# Designing a minibinder against a DUF3568 family protein

The target, a DUF3568 family protein from Myxococcia (possibly a single domain of it): MSRPNRPTCAAAPALLVAALGALAPSRAAADAEATFTYEHDIVWSTAVRLLRVDLGYEIAEQDRENGYLLFVIRENGREYRGAVEFVRGSGERGLPVVELRVRVTGQPRSTEETILRRLRTKLRDDYGLPPRPPAAPPPPPEQPPAPETSPPAGAAG

The starting minibinder, 89 residues long: MRFRRRRFDDRRARRARRAFRIFFFLFSSDDGPGGFDPRAARRLRRALARVGDDEEFLRVLRRFMEEHFPEDWLDDPPGAELRALLARA

In silico complex, binder last:
Amino acid sequence: MSRPNRPTCAAAPALLVAALGALAPSRAAADAEATFTYEHDIVWSTAVRLLRVDLGYEIAEQDRENGYLLFVIRENGREYRGAVEFVRGSGERGLPVVELRVRVTGQPRSTEETILRRLRTKLRDDYGLPPRPPAAPPPPPEQPPAPETSPPAGAAG
Amino acid sequence: MRFRRRRFDDRRARRARRAFRIFFFLFSSDDGPGGFDPRAARRLRRALARVGDDEEFLRVLRRFMEEHFPEDWLDDPPGAELRALLARA
């Protein structure tokens, strides 16, 4: 029902966060999120290839049924752990919608956003623009069954 | 009634298990907050292996999270989701 304590004081915090929160793990807003209107299997397989092949990350665990990937980034002798969550939705008019959430601990938010941006580019490059909903149902017209109305008259020339 | 309650519990436990696996993976790095250590991880695994039902599972997870991550639940989306799921345990 109502959401937990999200006080409406949001107007002020933006300035304070800029001053203080650069180091701490960002709030709930730190996760990068994106929505993709491609089939789930396409988004899943493209994400796996992006992480493992294009970015060179180690995939630590894959659970397609429960919709998450766990991965590791190794840089400068350190490990940073990341996760991608896939949440299926139903878009308008039955189009598939997949919402992704990316979290990488110990890295700046731009790392998460870069992963999502690269995924969007790769999907577009490999599969084109996302599908659009159909414009309108076709009219069901019928065929006027009877119609011999006029035609044959023959044009005399 | 009983059918409806059973479904809700199973679903909540399943979602909590998913959220915990993601959260635990993210927080089990060497730099993890709260001094998370291998002894705590082993104790949790042993406790979870003895669990016989979903409600006991949720209680074990809740205890573990409160003991080891009392403040970080609020700063991490998987943790916030997990906290909400466990609040009913």
């Amino acid at each position: 029902m109502s959401r937990p304590n999200r006080p409406t004081c949001a107007a002020a915090p933006a300035l304070l966060v800029a001053a203080l929160g650069a180091l701490a793990p960002s709030r709930a807003a730190a996760d990068a999120e994106a929505t993709f209107t491609y089939e789930h299997d396409i988004v899943w397989s493209t994400a796996v290839r992006l992480l493992r092949v294009d970015l060179g990350y180690e995939i630590a665990e894959q659970d397609r049924e429960n919709g998450y990937l766990l991965f590791v980034i190794r840089e400068n002798g350190r490990e940073y752990r990341g996760a991608v969550e896939f949440v299926r939705g139903s878009g308008e008019r039955g189009l598939p919608v997949v919402e992704l959430r990316v979290r990488v601990t110990g890295q700046p938010r731009s790392t998460e956003e870069t992963i999502l941006r690269r995924l969007r580019t790769k999907l577009r490059d490999d599969y084109g623009l996302p599908p659009r909903p159909p414009a309108a149902p076709p009219p069901p017209p019928e065929q006027p069954p009877a119609p011999e109305t006029s035609p044959p008259a023959g044009a005399a020339g | 009634m009983r059918f409806r309650r059973r479904r809700f519990d199973d679903r909540r436990a399943r979602r909590a298990r998913r959220a915990f696996r993601i959260f635990f993976f993210l927080f089990s790095s060497d730099d993890g907050p709260g001094g998370f250590d291998p002894r705590a991880a082993r104790r949790l695994r042993r406790a979870l292996a003895r669990v016989g039902d979903d409600e006991e599972f949720l209680r074990v997870l809740r205890r573990f999270m409160e003991e080891h991550f009392p403040e970080d639940w609020l700063d991490d989306p998987p943790g916030a989701e997990l906290r909400a799921l466990l609040a009913r345990a």

The site lies mostly on the target's β-strands. Target Ala60, Tyr68, Leu70 and Ala83 offer a largely nonpolar surface, bordered by acidic Glu61 and Glu85, basic Arg81, Arg101 and Arg103, and a loop carrying Glu65 and Asn66. The binder lays its first helix across this surface, packing with Ile22, Phe25 and Leu26 and forming salt bridges through Arg18 and Arg21.

Nothing here is measured; every structure and outcome is computed. Each mutant is made from, and compared with, the best design so far, called the parent.

## 1. Aspartate 31 to glutamine

Modelled against the target, this mutant shows a large loss in affinity. Binder Asp31 sits in a loop and only grazes target Arg78, yet with glutamine the binder can no longer be placed reliably. So faint a contact does not explain the result. The starting design remains the parent.

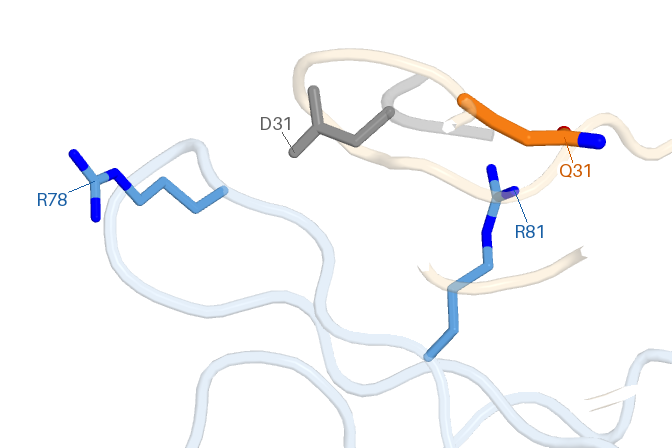
Aspartate 31 to glutamine near target Arg78 and Arg81, with the old side chain in gray, the new one in orange and target residues in blue. In every panel, a dashed line is a polar contact in that particular model; the discussion ignores those that don't recur across predictions.

## 2. Arginine 18 to leucine and leucine 26 to tyrosine

The binding prediction for this pair is a large loss, and neither mutation is kept. In the parent's first helix, Arg18 pairs with target Glu85 and hydrogen bonds to the backbone of target Asn66 and Gly67. Binder Leu26 rests against target Arg81, Gly82, Ala83, Arg103 and Thr105.

The mutant has no dependable binding mode. Leucine cannot supply arginine's polar contacts, and tyrosine may be too bulky at position 26, but the two effects cannot be separated.

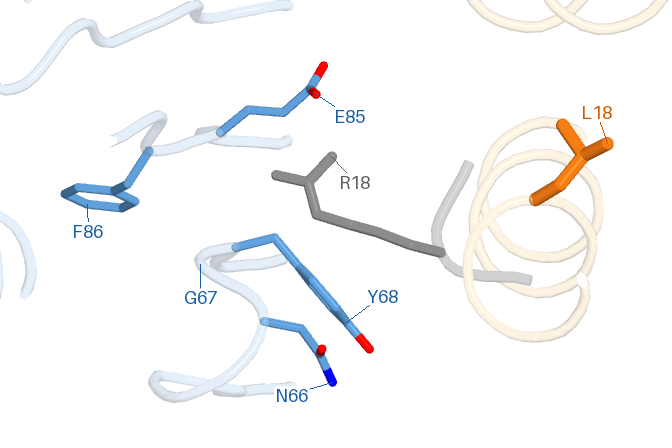
Arginine 18 to leucine, overlaid on the parent's pose, near target Asn66, Gly67, Tyr68 and Glu85.

## 3. Arginine 18 to threonine

After this mutation, the binder is expected to roughly match the parent in affinity. Thr18 gives up the salt bridge and the hydrogen bonds to the target's loop, but in a shifted pose it lies against target Tyr68 and Glu85. Arginine's polar contacts therefore seem dispensable, however convincing they look in a structure. The parent keeps Arg18.

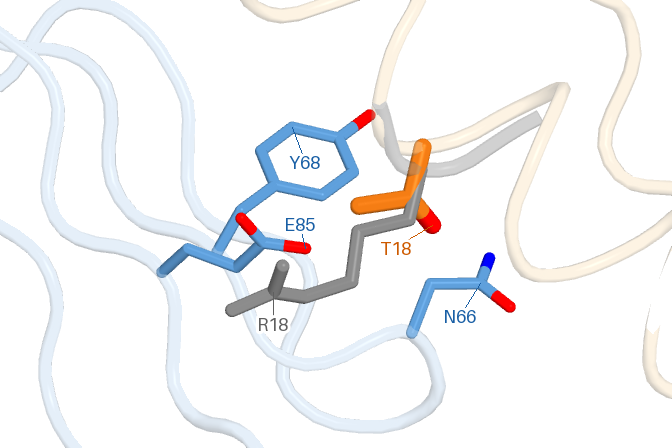
Arginine 18 to threonine, with the parent overlaid on the new pose, beside target Asn66, Tyr68 and Glu85.

## 4. Arginine 17 to histidine

For this mutation, binding is expected to rise. Arg17, in the binder's first helix, has no steady partner, whereas His17 rests against target Asn66. The pose shifts and a binder loop joins in: the Arg6 backbone hydrogen bonds to target Asn66, Phe8 packs against the same residue, and Arg7 pairs with target Glu65. Binder Arg18 loses its hydrogen bond to target Gly67.

The compact ring may let the binder settle closer to the target's loop. His17 is carried forward.

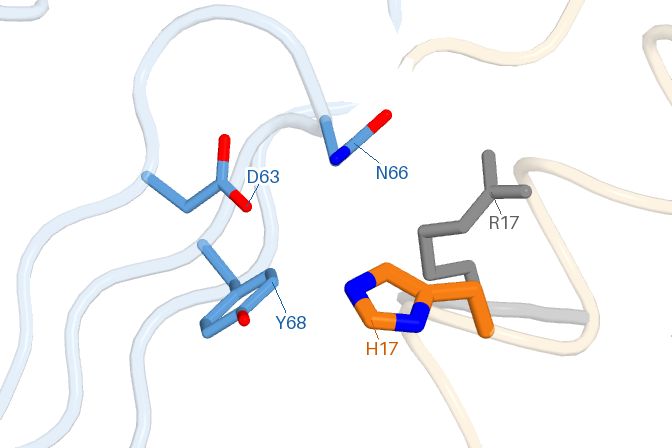
Arginine 17 to histidine, with the parent overlaid on the new pose, near target Asp63, Asn66 and Tyr68.

## 5. Phenylalanine 8 to alanine and serine 28 to threonine

This mutant shows much poorer predicted binding and is dropped. Alanine removes the ring that the binder's loop rests on target Asn66, while threonine adds a methyl group at a first-helix position that only brushes target Arg81. No reliable pose emerges. Lost loop packing is a plausible cause, though neither mutation is tested alone.

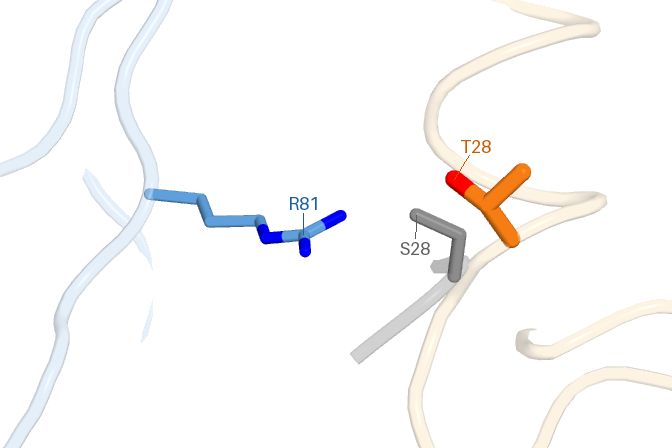
Serine 28 to threonine, overlaid on the parent's pose, near target Arg81.

## 6. Alanine 19 to arginine and proline 78 to isoleucine

Set against the target, this mutant gives a computed gain in affinity. Binder Ala19 has no steady contact, but Arg19 reaches from the first helix to form a salt bridge with target Glu85, at the price of approaching target Arg101. In the binder's fifth helix, Ile78 packs against target Arg103, which proline hardly reaches.

The pose shifts, and binder Glu81 no longer sits near the like charge of target Glu85. Better packing and better charge matching may both contribute. Both mutations enter the parent.

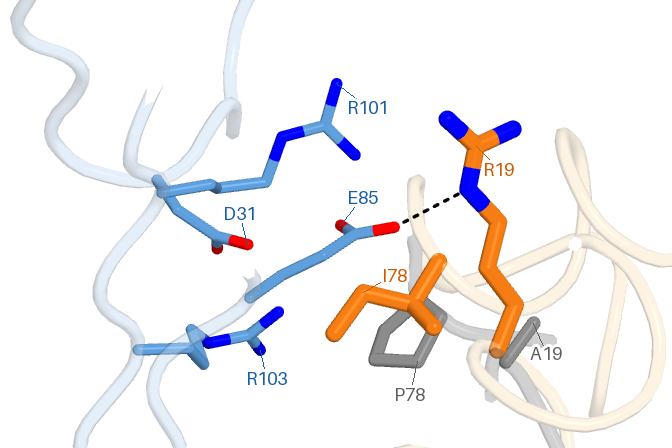
Alanine 19 to arginine and proline 78 to isoleucine, with target Asp31, Glu85, Arg101 and Arg103.

## 7. Phenylalanine 25 to isoleucine

The prediction for this mutation is a large loss in binding. From the first helix, binder Phe25 packs against target Ala60, Leu70, Phe71 and Arg81, and its backbone hydrogen bonds to that arginine. Isoleucine keeps only the contact with target Leu70. Its shorter, β-branched side chain probably cannot cover the surface that a flat ring does. Phe25 stays.

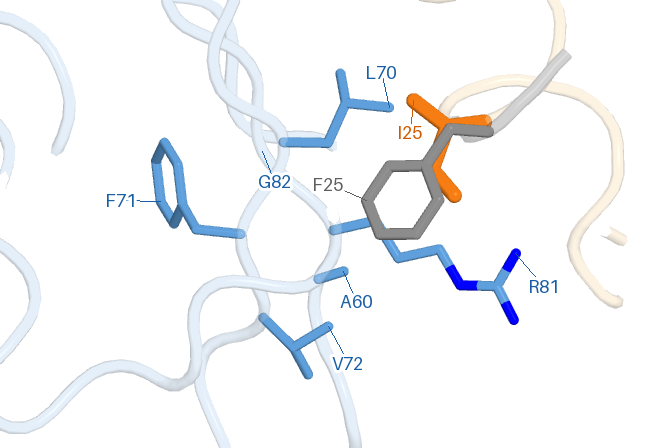
Phenylalanine 25 to isoleucine among target Ala60, Leu70, Phe71 and Arg81.

## 8. Phenylalanine 25 to histidine

With histidine here, predicted affinity is about level with the parent's. His25 keeps the packing against target Leu70 and Arg81 and the backbone hydrogen bond, and adds hydrogen bonds to the backbone of target Phe71 and Gly82. Binder His17 also gains one to target Tyr68. A flat ring seems to suit this spot, with polar bonds perhaps offsetting the reduced packing. The parent is unchanged.

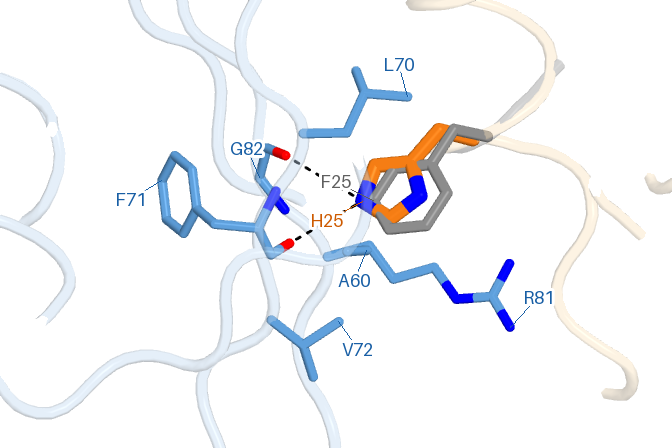
Phenylalanine 25 to histidine among target Leu70, Phe71, Arg81 and Gly82.

## 9. Arginine 5 to leucine and phenylalanine 27 to tyrosine

For this pair, binding is expected to fall. Binder loop position 5 is marginal either way: arginine grazes target Asp63, and leucine target Asn66. In the first helix, Tyr27 preserves the packing against target Thr105 and adds a hydrogen bond to target Arg103. However, the pose shifts and binder Arg14 leaves target Asn66, which may outweigh the new bond. Neither mutation is kept.

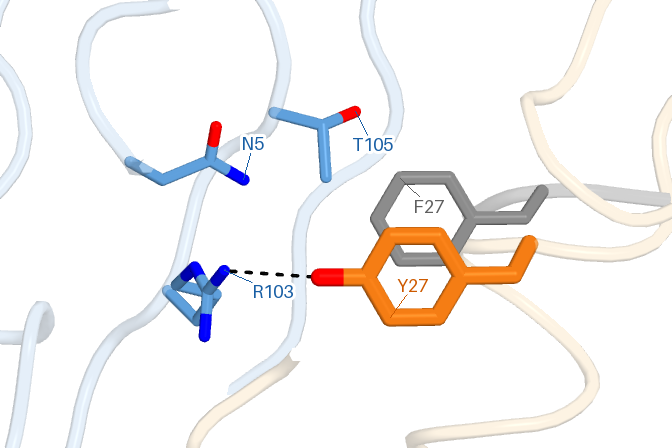
Phenylalanine 27 to tyrosine near target Asn5, Arg103 and Thr105.

## 10. Phenylalanine 25 to leucine and glutamate 81 to aspartate

This mutant shows far weaker modelled binding and is set aside. Binder Leu25 holds on to target Leu70 and Arg81 but misses Ala60 and Phe71. In the binder's fifth helix, Glu81 forms a salt bridge with target Arg101 that the shorter aspartate does not maintain. Either loss could be responsible, and a new contact between binder Pro77 and target Ala30 does not compensate.

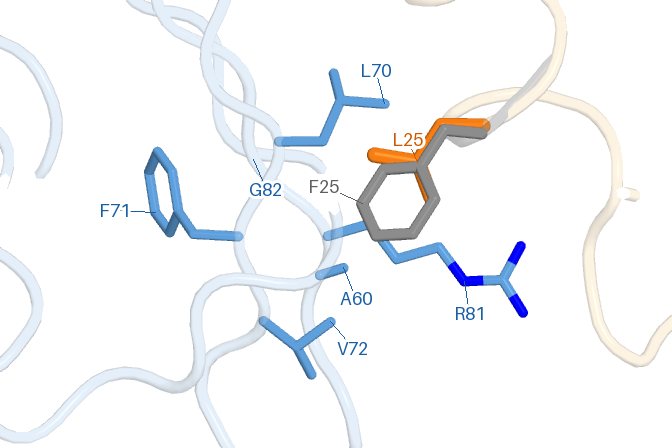
Phenylalanine 25 to leucine among target Ala60, Leu70, Phe71 and Arg81.

## 11. Arginine 14 to proline and glutamate 81 to glutamine

Modelled with the target, this pair brings a large loss in affinity. Binder Pro14 lacks arginine's packing against target Asn66, and neutral Gln81 cannot form the salt bridge to target Arg101. The pose shifts, separating binder Arg7 from target Glu65. Proline has no backbone amide hydrogen and may also disturb the first helix, though its share of the loss is unknown. The parent stands.

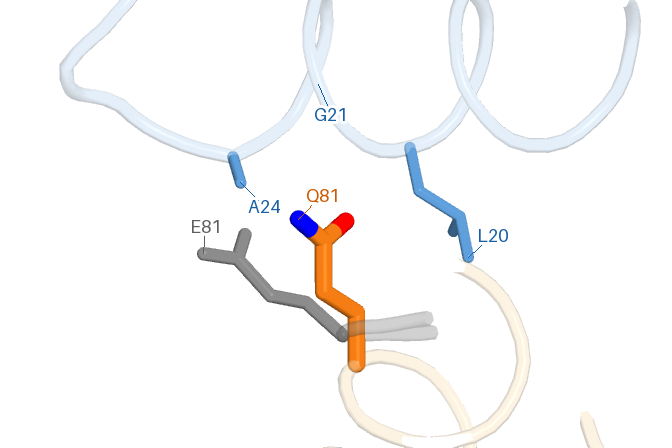
Glutamate 81 to glutamine, with the parent overlaid on the new pose, near target Leu20, Gly21 and Ala24.

## 12. Arginine 14 to serine and arginine 18 to histidine

The computed verdict on these first-helix mutations is a loss in binding, so both arginines stay. Ser14 no longer touches target Asn66. His18 packs against that asparagine and hydrogen bonds to it, but gives up target Gly67, Tyr68 and Glu85. As the pose shifts, binder Arg7 and His17 lose their contacts with the target's loop, and binder Arg21 leaves target Tyr68. The cost may be spread across this whole region.

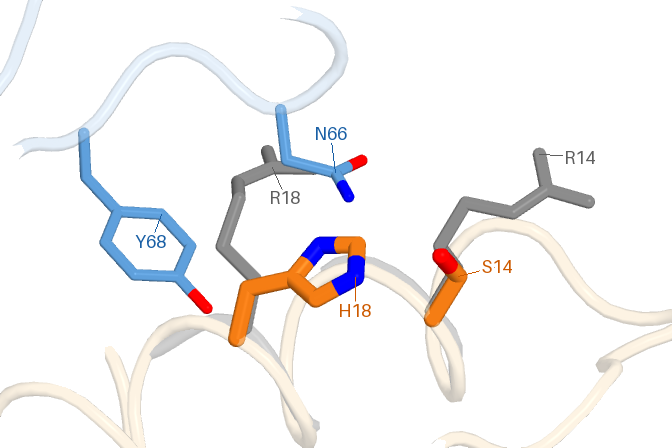
Arginine 14 to serine and arginine 18 to histidine, with the parent overlaid on the new pose, near target Asn66 and Tyr68.

## 13. Arginine 14 to glutamine and proline 77 to tryptophan

After these mutations, the binder is predicted to have about the parent's affinity. Binder Gln14 still packs against target Asn66 and adds hydrogen bonds to it and to the backbone of target Glu65. In the fifth helix, Pro77 only skims target Arg27, while Trp77 lies against target Asp31 and Arg101 and hydrogen bonds to the aspartate.

The added contacts bring no clear benefit, perhaps because exposed hydrogen bonds mostly replace bonds to water. Neither mutation is adopted.

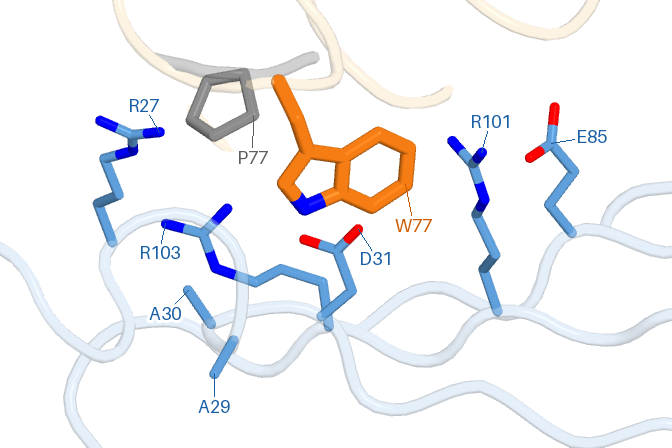
Proline 77 to tryptophan near target Arg27, Asp31 and Arg101.

## 14. Arginine 19 to proline

Here binding is expected to fall sharply. Proline removes the salt bridge to target Glu85 and makes no steady contact of its own. The pose shifts, and despite some new polar contacts elsewhere, binder Arg7, Arg14 and His17 lose their hold on target Glu65 and Asn66. Such widespread change suggests that proline distorts the first helix. Arg19 stays.

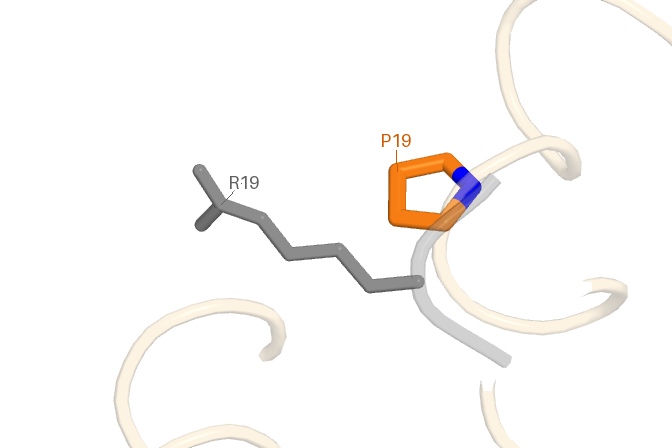
Arginine 19 to proline, with the parent overlaid on the new pose and no target residue close enough to draw.

## 15. Serine 28 to threonine and serine 29 to glycine

This mutant shows better predicted binding and becomes the parent. At the end of the first helix, Ser28 hydrogen bonds to target Arg81 in the outgoing parent, whereas Thr28 only brushes it. Loop position 29 grazes the same arginine before and after. Elsewhere, binder Arg19 gains packing against target Glu85.

The local contacts do not explain the gain. Glycine can adopt backbone angles that help a helix terminate, which is one possible contribution.

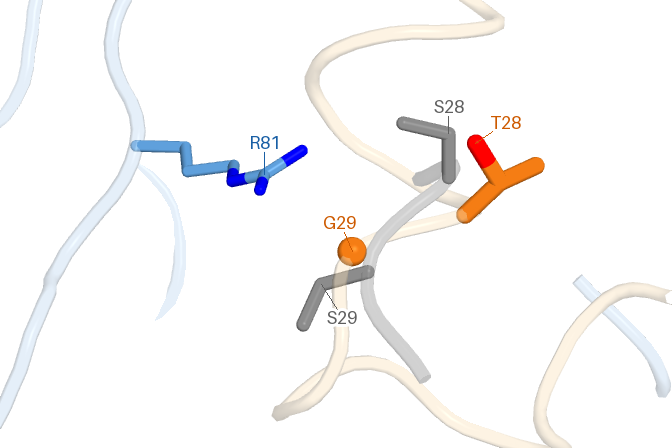
Serine 28 to threonine and serine 29 to glycine, with the previous parent overlaid on the new pose, near target Arg81.

## 16. Phenylalanine 8 to alanine and phenylalanine 25 to tryptophan

Against the target, this mutant gives a computed loss in affinity. Binder Trp25 keeps most of phenylalanine's contacts, trades target Phe71 for Val72, and hydrogen bonds to the backbone of target Gly82. In the binder's loop, Ala8 loses contact with target Asn66, and Arg6 loses its backbone hydrogen bond there. The loosened loop may be the cause, but a cost from the larger ring cannot be excluded. Both phenylalanines stay.

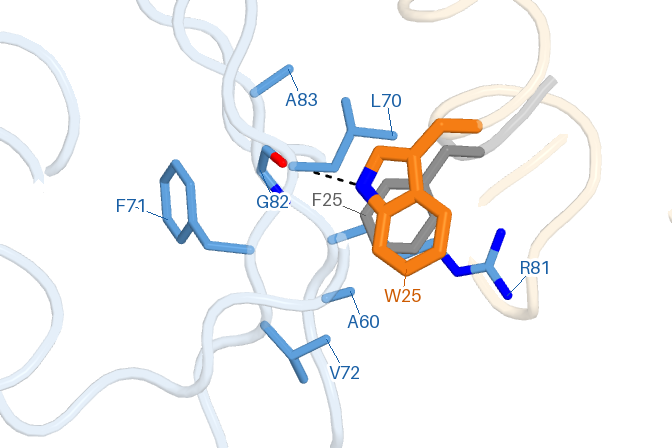
Phenylalanine 25 to tryptophan among target Ala60, Leu70, Val72, Arg81 and Gly82.

## 17. Arginine 21 to leucine and phenylalanine 25 to leucine

The binding prediction for this pair is a large loss, and the parent is retained. Binder Arg21 ordinarily pairs with target Glu61 and lies against target Tyr68. The mutant takes a different pose, in which Leu21 merely grazes target Arg103 and Leu25 has no steady partner. Removing a salt bridge and a ring from the same helix face probably leaves too little to hold it in place.

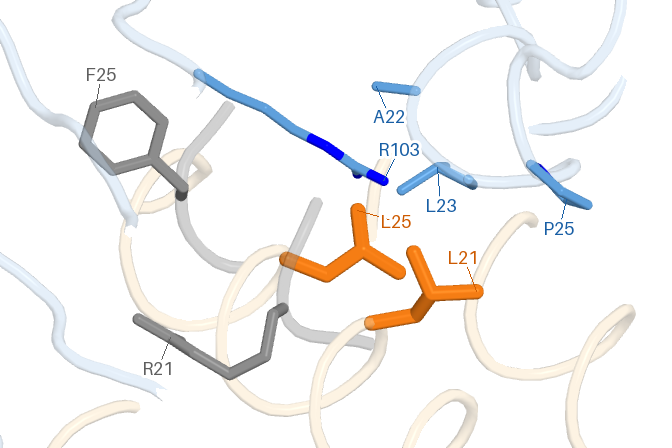
Arginine 21 to leucine and phenylalanine 25 to leucine, with the parent overlaid on the new pose, near target Ala22, Leu23, Pro25 and Arg103.

## 18. Arginine 19 to leucine and aspartate 75 to threonine

After these mutations, affinity is expected to stay about the same, and neither is adopted. Binder Leu19 only skims target Glu85 and Arg101, so the lost salt bridge may be balanced by relief from charge repulsion. Leucine, unlike proline, also suits a helix. Position 75, in the binder's fourth helix, has no steady target contact with either side chain.

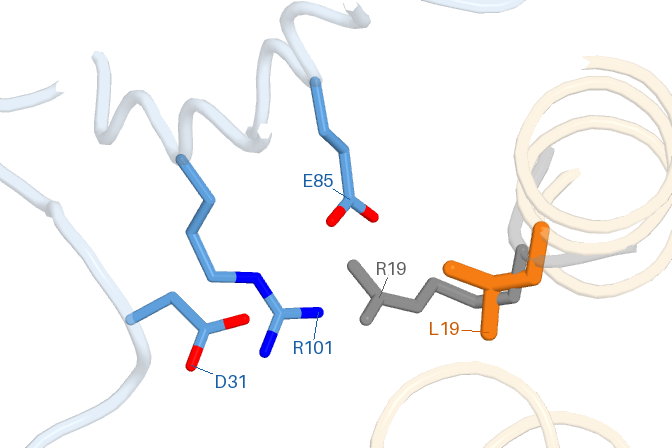
Arginine 19 to leucine near target Asp31, Glu85 and Arg101.

## The resulting design

The best design overall is mutant 15: MRFRRRRFDDRRARRAHRRFRIFFFLFTGDDGPGGFDPRAARRLRRALARVGDDEEFLRVLRRFMEEHFPEDWLDDPIGAELRALLARA

It carries arginine 17 to histidine, alanine 19 to arginine, serine 28 to threonine, serine 29 to glycine and proline 78 to isoleucine. Its predicted binding is far better than that of the starting design, and its interface is modelled with confidence.

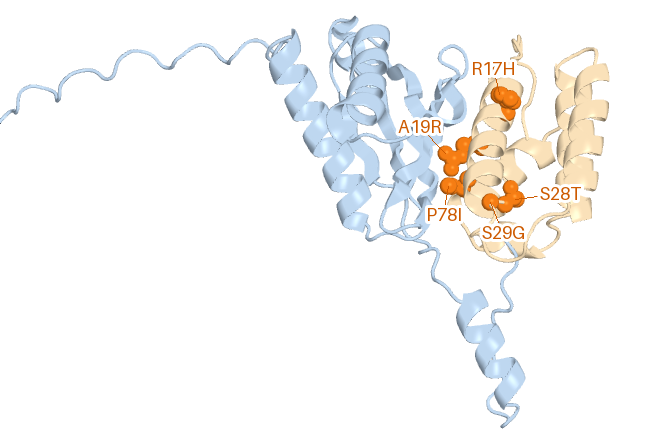
The final complex, with the target in pale blue, the binder in pale orange and side chains that differ from the start as orange spheres.

## What this target wants from a binder

The predictions favor an unbroken helix across the target's strands, with a flat ring at binder position 25 against target Leu70 and Arg81. Phenylalanine and histidine serve about equally. Nonpolar Ile22 and Leu26 flank that ring, and binder Arg21 pairs with target Glu61, though none of these is tested alone.

They also favor a close fit around target Glu65 and Asn66. Histidine at binder position 17 is the one gain traced to a single mutation, and binder residues 6 to 8 and a long polar side chain at 14 complete this patch. On the basic side of the site, the favored design places Ile78 against target Arg103 and Glu81 against target Arg101. The evidence for these, as for binder Thr28 and Gly29, comes from paired mutations. Binder positions 18 and 19 appear not to need their salt bridges to target Glu85, since threonine and leucine, respectively, are tolerated.

The predictions argue against branched aliphatic side chains at position 25 and proline within the first helix and, less directly, against removing the ring at 8 or shortening or neutralizing the acid at 81. Extra hydrogen bonds do not reliably improve predicted binding, so judge each mutation by what happens to the whole interface.